# Designing a minibinder for an ERCC4 domain-containing protein

The target surface covered by this binder combines largely hydrophobic strands with neighbouring loops and a helical stretch rich in charged side chains. It belongs to an ERCC4 domain-containing protein from Candidatus Verstraetearchaeota, and the 71-residue minibinder meets it mainly through binder helices 2 and 4. All structures and outcomes are computed rather than measured, with each mutation's effect inferred from how a structure predictor rates the interface.

Target sequence: MGKLFNRNEIVIVADYREKEAKIINELIKLGAKINFANLSAGDYLLSERLVVERKTYEDFANSIIDKRLFEQASYLRKYYEKPIIIIEGKGPIIRNISMEAIRGAMISLILDYGIPILIAEDTEEAAKFIITLAKREGRKEDLRTISLKDRRRAKTLDEVREYVVASLPMIELKTAKKLLSFFGSIEKIFTASERALMMVEGIGPKKAKLIKTIVSGQYGSKSSSGVSSPLDQSKSKVS

Starting binder: SDIERLIKAVRRILKRFPSEPARPGYQWLLFYYGFTAEEVDEAKRRLKREFGGRFSREVLRLALEEVERER

In silico complex, binder last:
């Protein structure tokens, strides 16, 4: 049962109710490997975090009239970090519903539910959106997998030093190497001032401050909770 | 089997991480690592039965990497 890991493979999990949808053929033509499963919500799962709900313009209008749209939005939000609605089609609204109601519903999804909306002219364009999203999500997972493997293969002390520095949040391996080249050691990086850190390409004020907060803060400190301390004597203290 | 290896890896690795509900989208990761639909269904049943469906995203990823390394 050996399976080849193919990091260029476009992995899509479609809900079983989509088995007969015309878009499945379009997705396959665009290079997707379609897997069918029962989804908690939505139509197409493109990563652990990202699900797509696909609606025709008519289905969208009907869901507003039937008052099901926002219940569905609630389930999408409940189960997934990154739900997206794709509305397919541009033709005249067959149902008797005002454009004001449609615009209001779209805005509520965006603002109140935080669900982006993509408009696709037809099924082919909807498939292209889904493929583009799936490629992006797959590429993120591929890059995470490579990074984990690189850390496990560190063979020299300098590679270990690079990975230690790269473990800081917002610090990529390239930037870690630049920091080490400029300062010479981990110790010198960790004791450098914010101004000194910003001399290195890729280190702005936000990154420099974050680094100093991490390396200089007391472990277990409660001073950030608003309790008075020598560091909290500035006027930026919130009461 | 790959499922047995997965379950053994999750059991060992889970001890090092806090208990938290699995993300509902975790089945995508099983397909990403090449499990078939039948294998995914069985893995989901086993993960629910043995661990109550409680394993972090990191635990599952580490376990799948271990299984992949042994293929």

Each variant is made from, and compared with, the baseline, meaning the best design so far. Mutated positions always belong to the binder.

## Helix 2 and the edges of the interface

What happens with E to A at position 39, where the helix 3 glutamate forms a salt bridge with target K3?

Result: Predicted affinity is essentially unchanged, and the starting design remains the baseline. A39 makes no lasting target contact, so the salt bridge appears dispensable.

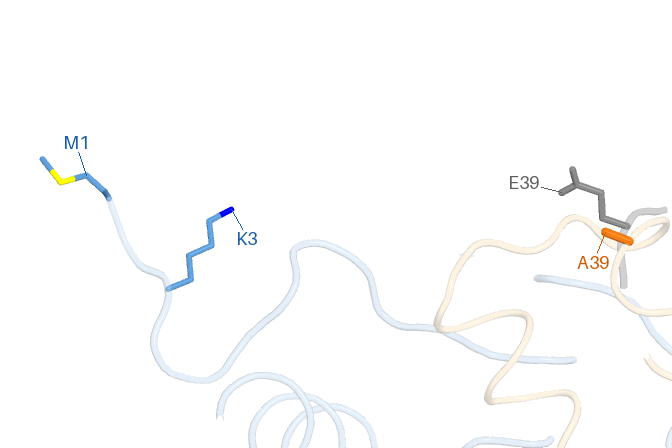
E to A at position 39 beside target M1 and K3, with the old side chain gray, the new one orange and target residues blue. In every panel, a dashed line is a polar contact in that particular model; only those that persist from model to model count as bonds in the text.

What about F to K at position 31 with R to I at position 71? F31 in helix 2 rests against target V13, N35 and A37, while terminal R71 grazes target K3.

Result: Predicted affinity decreases sharply, and the binder cannot be placed reliably. Putting a charge on a mostly nonpolar strand surface is the likely problem, although the mutations are not tested separately.

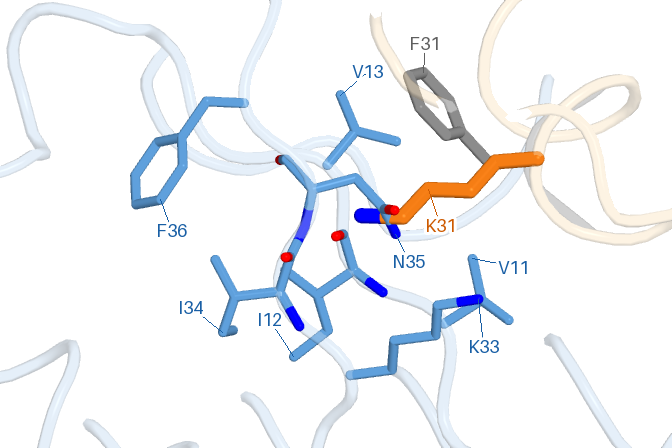
F to K at position 31, overlaid on the baseline pose near target V11, V13 and N35.

How does the binder respond to E to D at position 39 plus E to K at position 68? E39 pairs with target K3, and E68 in helix 4 lies against target F5.

Result: The variant underperforms in silico. D39 loses the pairing, K68 only brushes target L4 and F5, and binder R61 loses its salt bridge to target E48. Since alanine is tolerated at 39, suspicion falls on the charge reversal at 68.

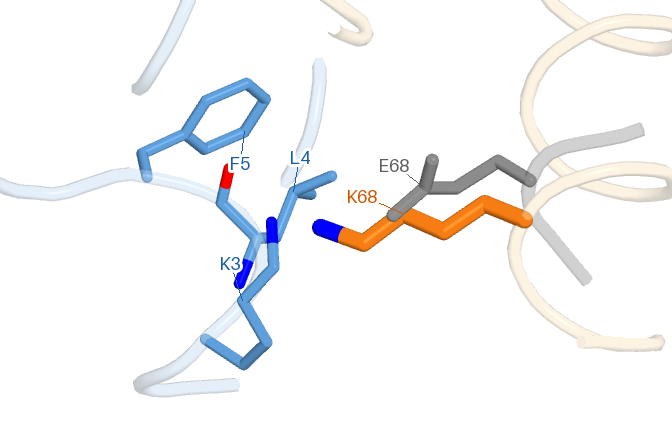
E to K at position 68, with target K3, L4 and F5.

What follows from Q to H at position 27 and L to K at position 29, both in helix 2? Q27 hydrogen-bonds to the backbone of target N38, and L29 sits against target E48 and E141.

Result: There is a large predicted loss. H27 makes only glancing contacts, while K29 pairs with target E141 but approaches the like-charged target R144. The binder shifts, and its R61 loses salt bridges to target E48 and E141. Either the missing hydrogen bond or the disturbed charge network could be responsible.

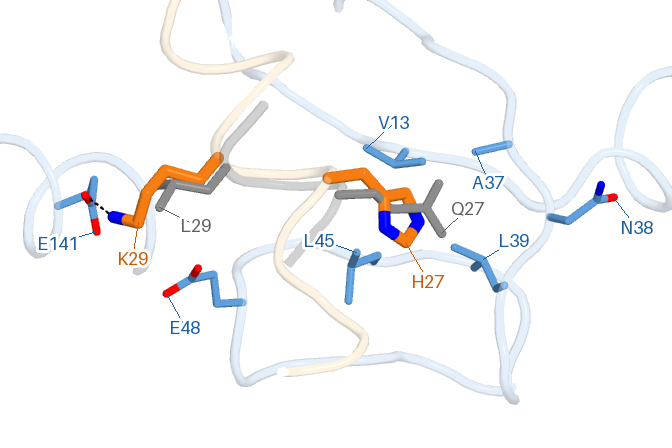
Q to H at position 27 and L to K at position 29, with target N38, E48 and E141.

What is the effect of R to H at position 23 with Y to V at position 32? Loop residue R23 pairs with target E81. Y32 in helix 2 contacts target F5 and E141 and hydrogen-bonds to the backbone and side chain of target D142.

Result: This pair is inferior by the score. In a shifted pose, H23 hydrogen-bonds to the backbone of target E48, and V32 touches target F5 and V11. Valine cannot replace the bonds to target D142, which may account for part of the loss.

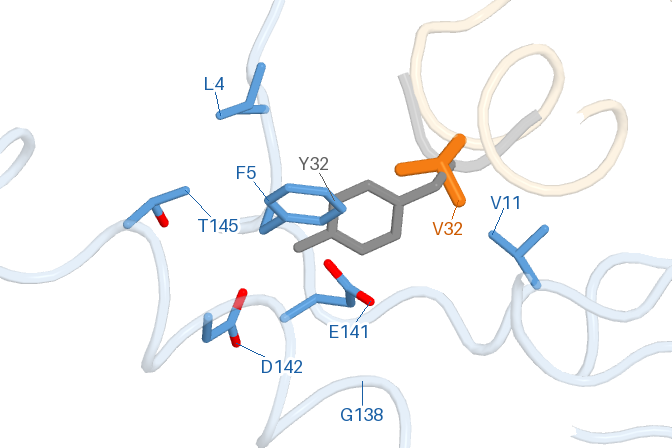
Y to V at position 32, with target F5, V11, E141 and D142.

## Helix 4 and the target's helical surface

What does E to I at position 65 do, where the helix 4 glutamate only skims target T145 and K149?

Result: Predicted affinity increases, and this variant becomes the baseline. I65 nestles against target T145, L148 and K149. Elsewhere, binder Y33 gains a hydrogen bond to target T145, while binder R23 loses its salt bridge. Isoleucine probably suits this patch because leucine, the threonine methyl group and the lysine's carbon chain offer nonpolar surface amid the charges.

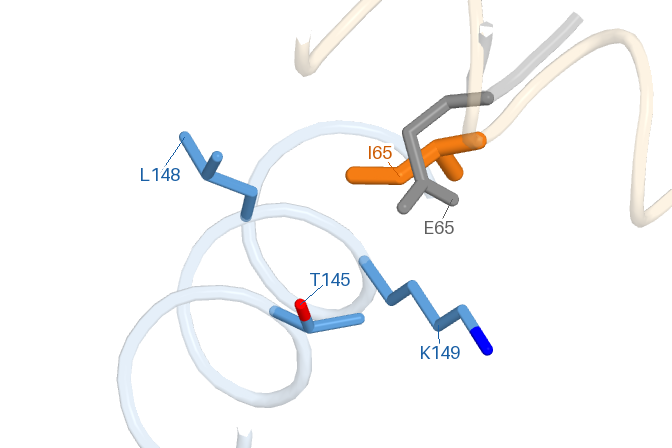
E to I at position 65, with target T145, L148 and K149.

## Along helix 2

With I65 in place, what comes of Y to R at position 26, where tyrosine has only marginal contact with target E48?

Result: The variant underperforms badly in silico. R26 is just as marginal at the interface, so the contacts do not explain the loss. Tyrosine might instead support the binder's own fold.

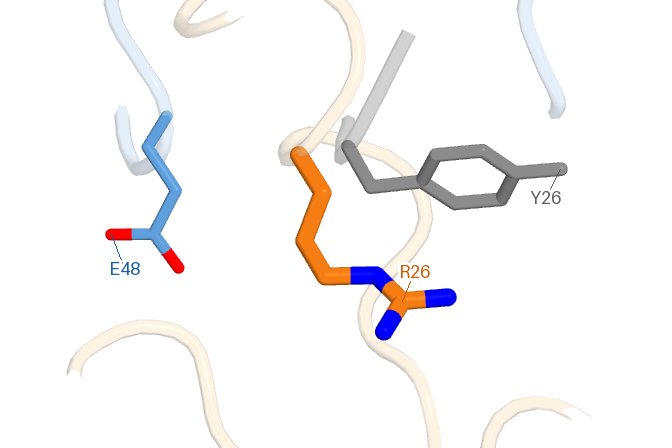
Y to R at position 26, with target E48.

How does Q to R at position 27 fare, given that glutamine hydrogen-bonds to the backbone of target N38?

Result: A steep predicted loss follows, with no dependable binding arrangement. Arginine can donate hydrogen bonds too, but its length and charge may prevent it from matching glutamine's geometry.

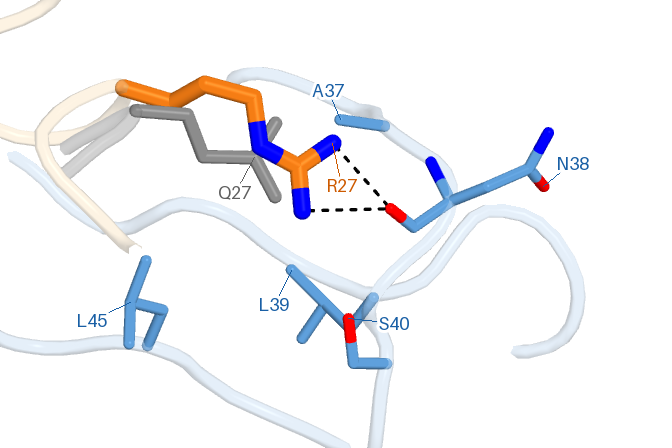
Q to R at position 27, with target A37, N38, L39, S40 and L45.

What if Y to R at position 26 is combined with Y to L at position 32? Y26 grazes target E48, while Y32 now lies against target R7 and E141 and bonds to target D142.

Result: The combination is far inferior by the score, and its placement is uncertain. R26 already causes a large loss alone, so the contribution of leucine cannot be read from this variant.

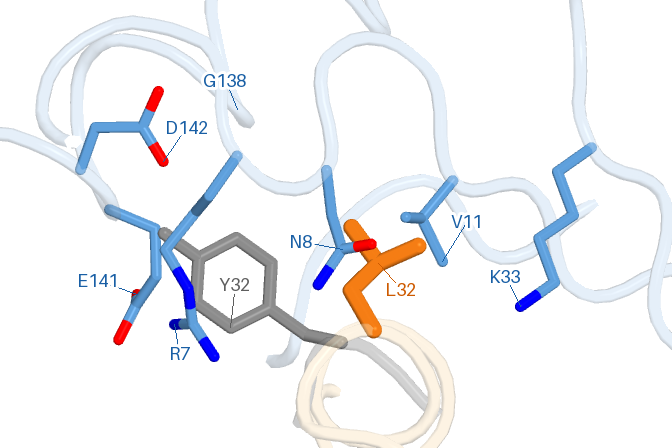
Y to L at position 32, overlaid on the baseline pose near target R7, E141 and D142.

What about Q to F at position 27, again replacing the hydrogen-bond partner of target N38?

Result: Predicted affinity decreases greatly. F27 packs against target V13, A37, L39 and L45, but the backbone bond is gone and binder F31 loses contact with target A37. Together with the histidine and arginine variants, this suggests that glutamine's precise polar fit is worth more than added hydrophobic contact.

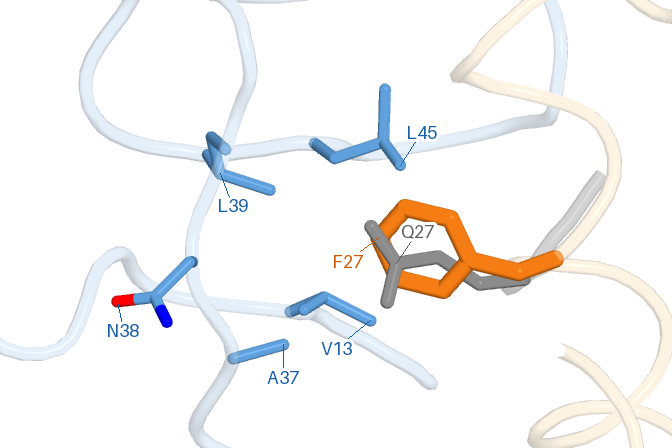
Q to F at position 27, with target V13, A37, N38, L39 and L45.

What happens with W to S at position 28? Tryptophan hydrogen-bonds to the backbones of target V11 and L46 and sits among target V11, L45, L46, S47 and E141.

Result: The predicted loss is large, and the model finds no convincing placement. Serine is presumably much too small to fill the space the indole ring occupies.

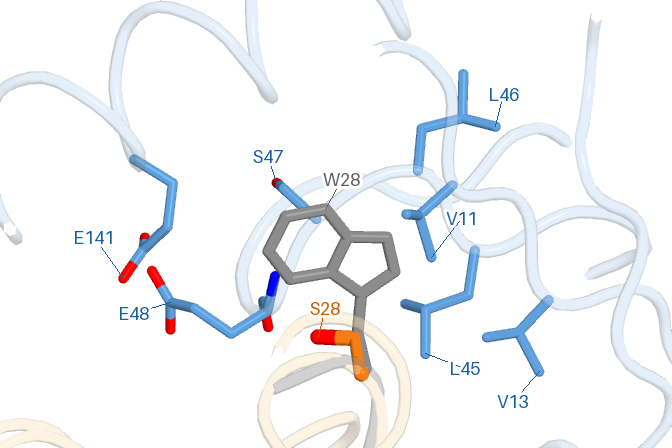
W to S at position 28, overlaid on the baseline pose near target V11, L45, L46 and E141.

And W to T at position 28 with Y to A at position 33? W28 occupies the site around target V11 and L46, and Y33 hydrogen-bonds to target T145.

Result: In silico, this variant underperforms by a wide margin and has no reliable pose. The serine result suggests that losing tryptophan could be enough, leaving the effect of A33 unknown.

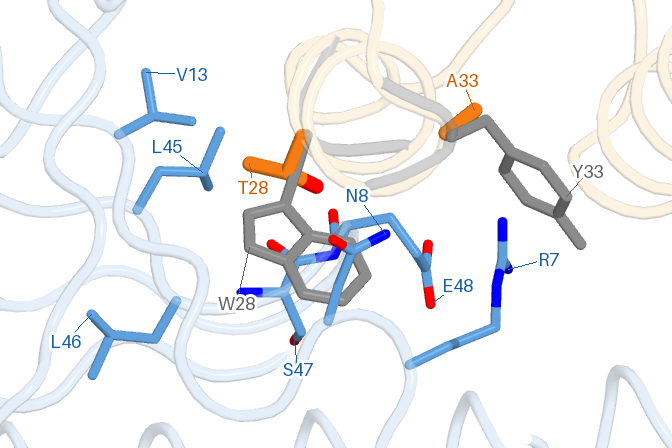
W to T at position 28 and Y to A at position 33, overlaid on the baseline pose near target R7, L45, L46 and S47.

What does F to L at position 31 do, where the ring covers target V13, N35 and A37?

Result: Predicted affinity decreases steeply, and the binding arrangement becomes uncertain. Leucine is also hydrophobic, so the strand surface seems to need the size or flat shape of phenylalanine.

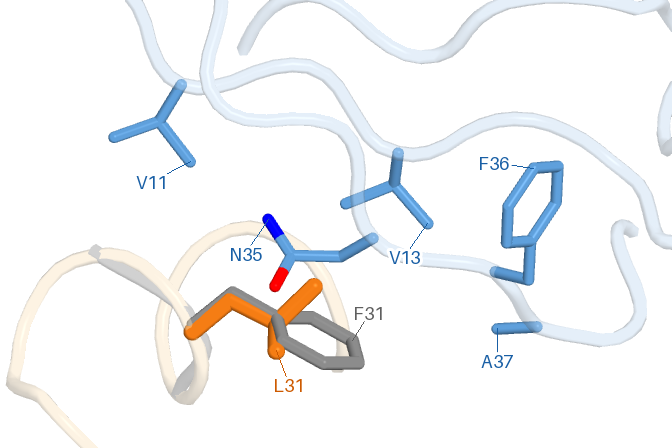
F to L at position 31, overlaid on the baseline pose near target V13, N35 and A37.

## Helices 4 and 2 among the target's charged residues

How does E to Y at position 66 fare, at a helix 4 site with no persistent target contact?

Result: It is inferior by the score. Y66 only brushes target R152, and the contacts offer no clear explanation. Removing a negative charge near a basic surface may play a part.

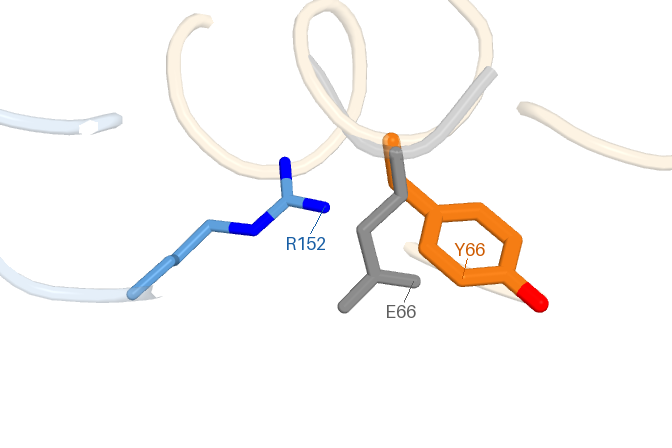
E to Y at position 66, with target R152.

What comes of R to S at position 57 with R to E at position 69, both in helix 4? R57 forms salt bridges with target E48 and E81, while R69 lightly touches target K149.

Result: The variant outperforms the baseline in silico, and both mutations are carried forward. S57 hydrogen-bonds to target E48, E69 forms a salt bridge with target R152, and binder E68 gains contact with target F5. Better charge matching at 69 is a plausible reason, but either mutation could contribute.

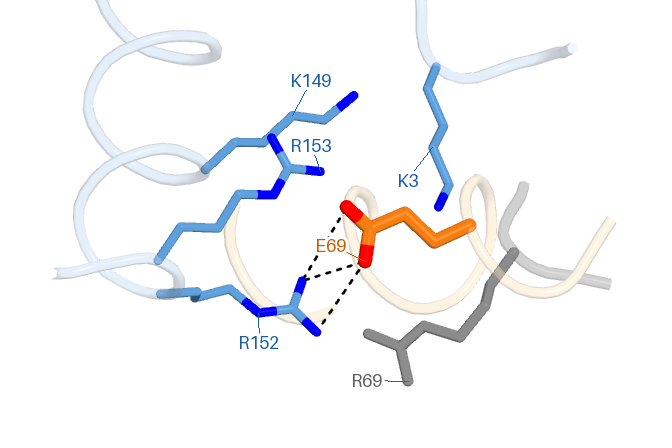
R to E at position 69, with target K3, K149, R152 and R153.

What follows from Y to R at position 32 with E to R at position 69? Y32 contacts target F5, R7 and E141 and bonds to target D142, while E69 pairs with target R152.

Result: Predicted affinity holds about level, so the baseline is retained. R32 lies against target E141, forms a salt bridge with target D142 and hydrogen-bonds to target T145, which binder Y33 releases. R69 merely grazes target K149. Arginine appears able to stand in for tyrosine by engaging the same aspartate, though opposing effects of the mutations could be cancelling.

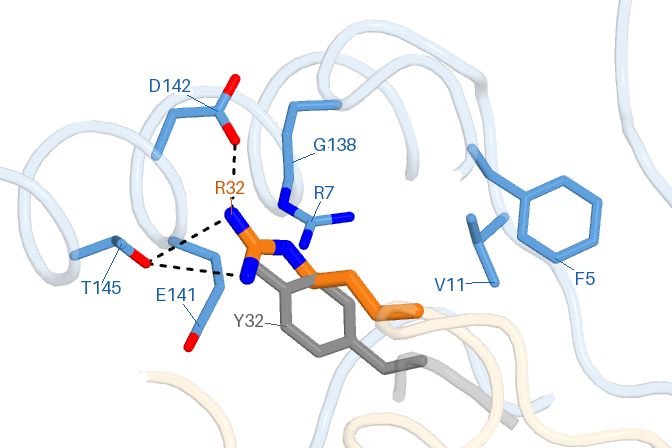
Y to R at position 32, with target F5, R7, E141, D142 and T145.

What is the effect of W to N at position 28 with Y to H at position 32? W28 bonds to the backbones of target V11 and L46, and Y32 to target D142.

Result: A large predicted loss leaves the binder without a trustworthy pose. Both replacements can form hydrogen bonds, but both are smaller. Loss of tryptophan's bulk would fit the other variants at 28, although H32 may add to it.

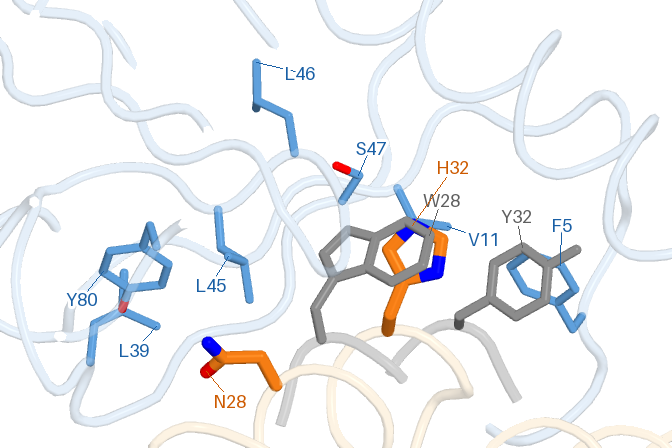
W to N at position 28 and Y to H at position 32, with target F5, V11, L45 and L46.

## The whole interface

The best design carries E to I at position 65, R to S at position 57 and R to E at position 69. It is far superior to the start by the score, and its interface is predicted with confidence.

Final binder: SDIERLIKAVRRILKRFPSEPARPGYQWLLFYYGFTAEEVDEAKRRLKREFGGRFSSEVLRLALIEVEEER

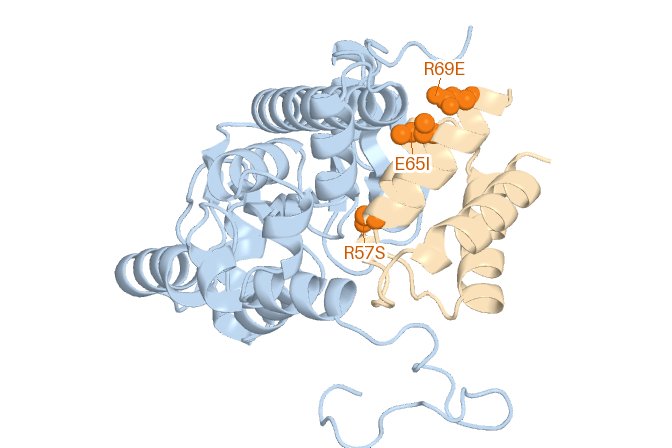
The final complex, with the target pale blue, the binder pale orange and side chains that differ from the start as orange spheres.

What does this target want from a binder?

On helix 2, the predictions favor glutamine at 27 for the backbone of target N38, tryptophan at 28 for the site around target V11 and L46, and phenylalanine at 31 over target V13 and N35. Position 32 seems to need a long polar side chain that reaches target D142, such as tyrosine or possibly arginine. Tyrosine at 26 is preferred to arginine despite making little contact.

On helix 4, they favor hydrophobic isoleucine at 65 against target T145, L148 and K149, along with the combination of serine at 57 near target E48 and glutamate at 69 facing target R152. Binder R61 retains its salt bridges to target E48 and E141, and the glutamates at 66 and 68 appear worth keeping.

The predictions argue against shrinking the aromatic residues at 28 and 31 or trading the hydrogen bond at 27 for bulk. Less certainly, they also disfavor lysine at 29 or 68. The peripheral salt bridge at 39 appears optional.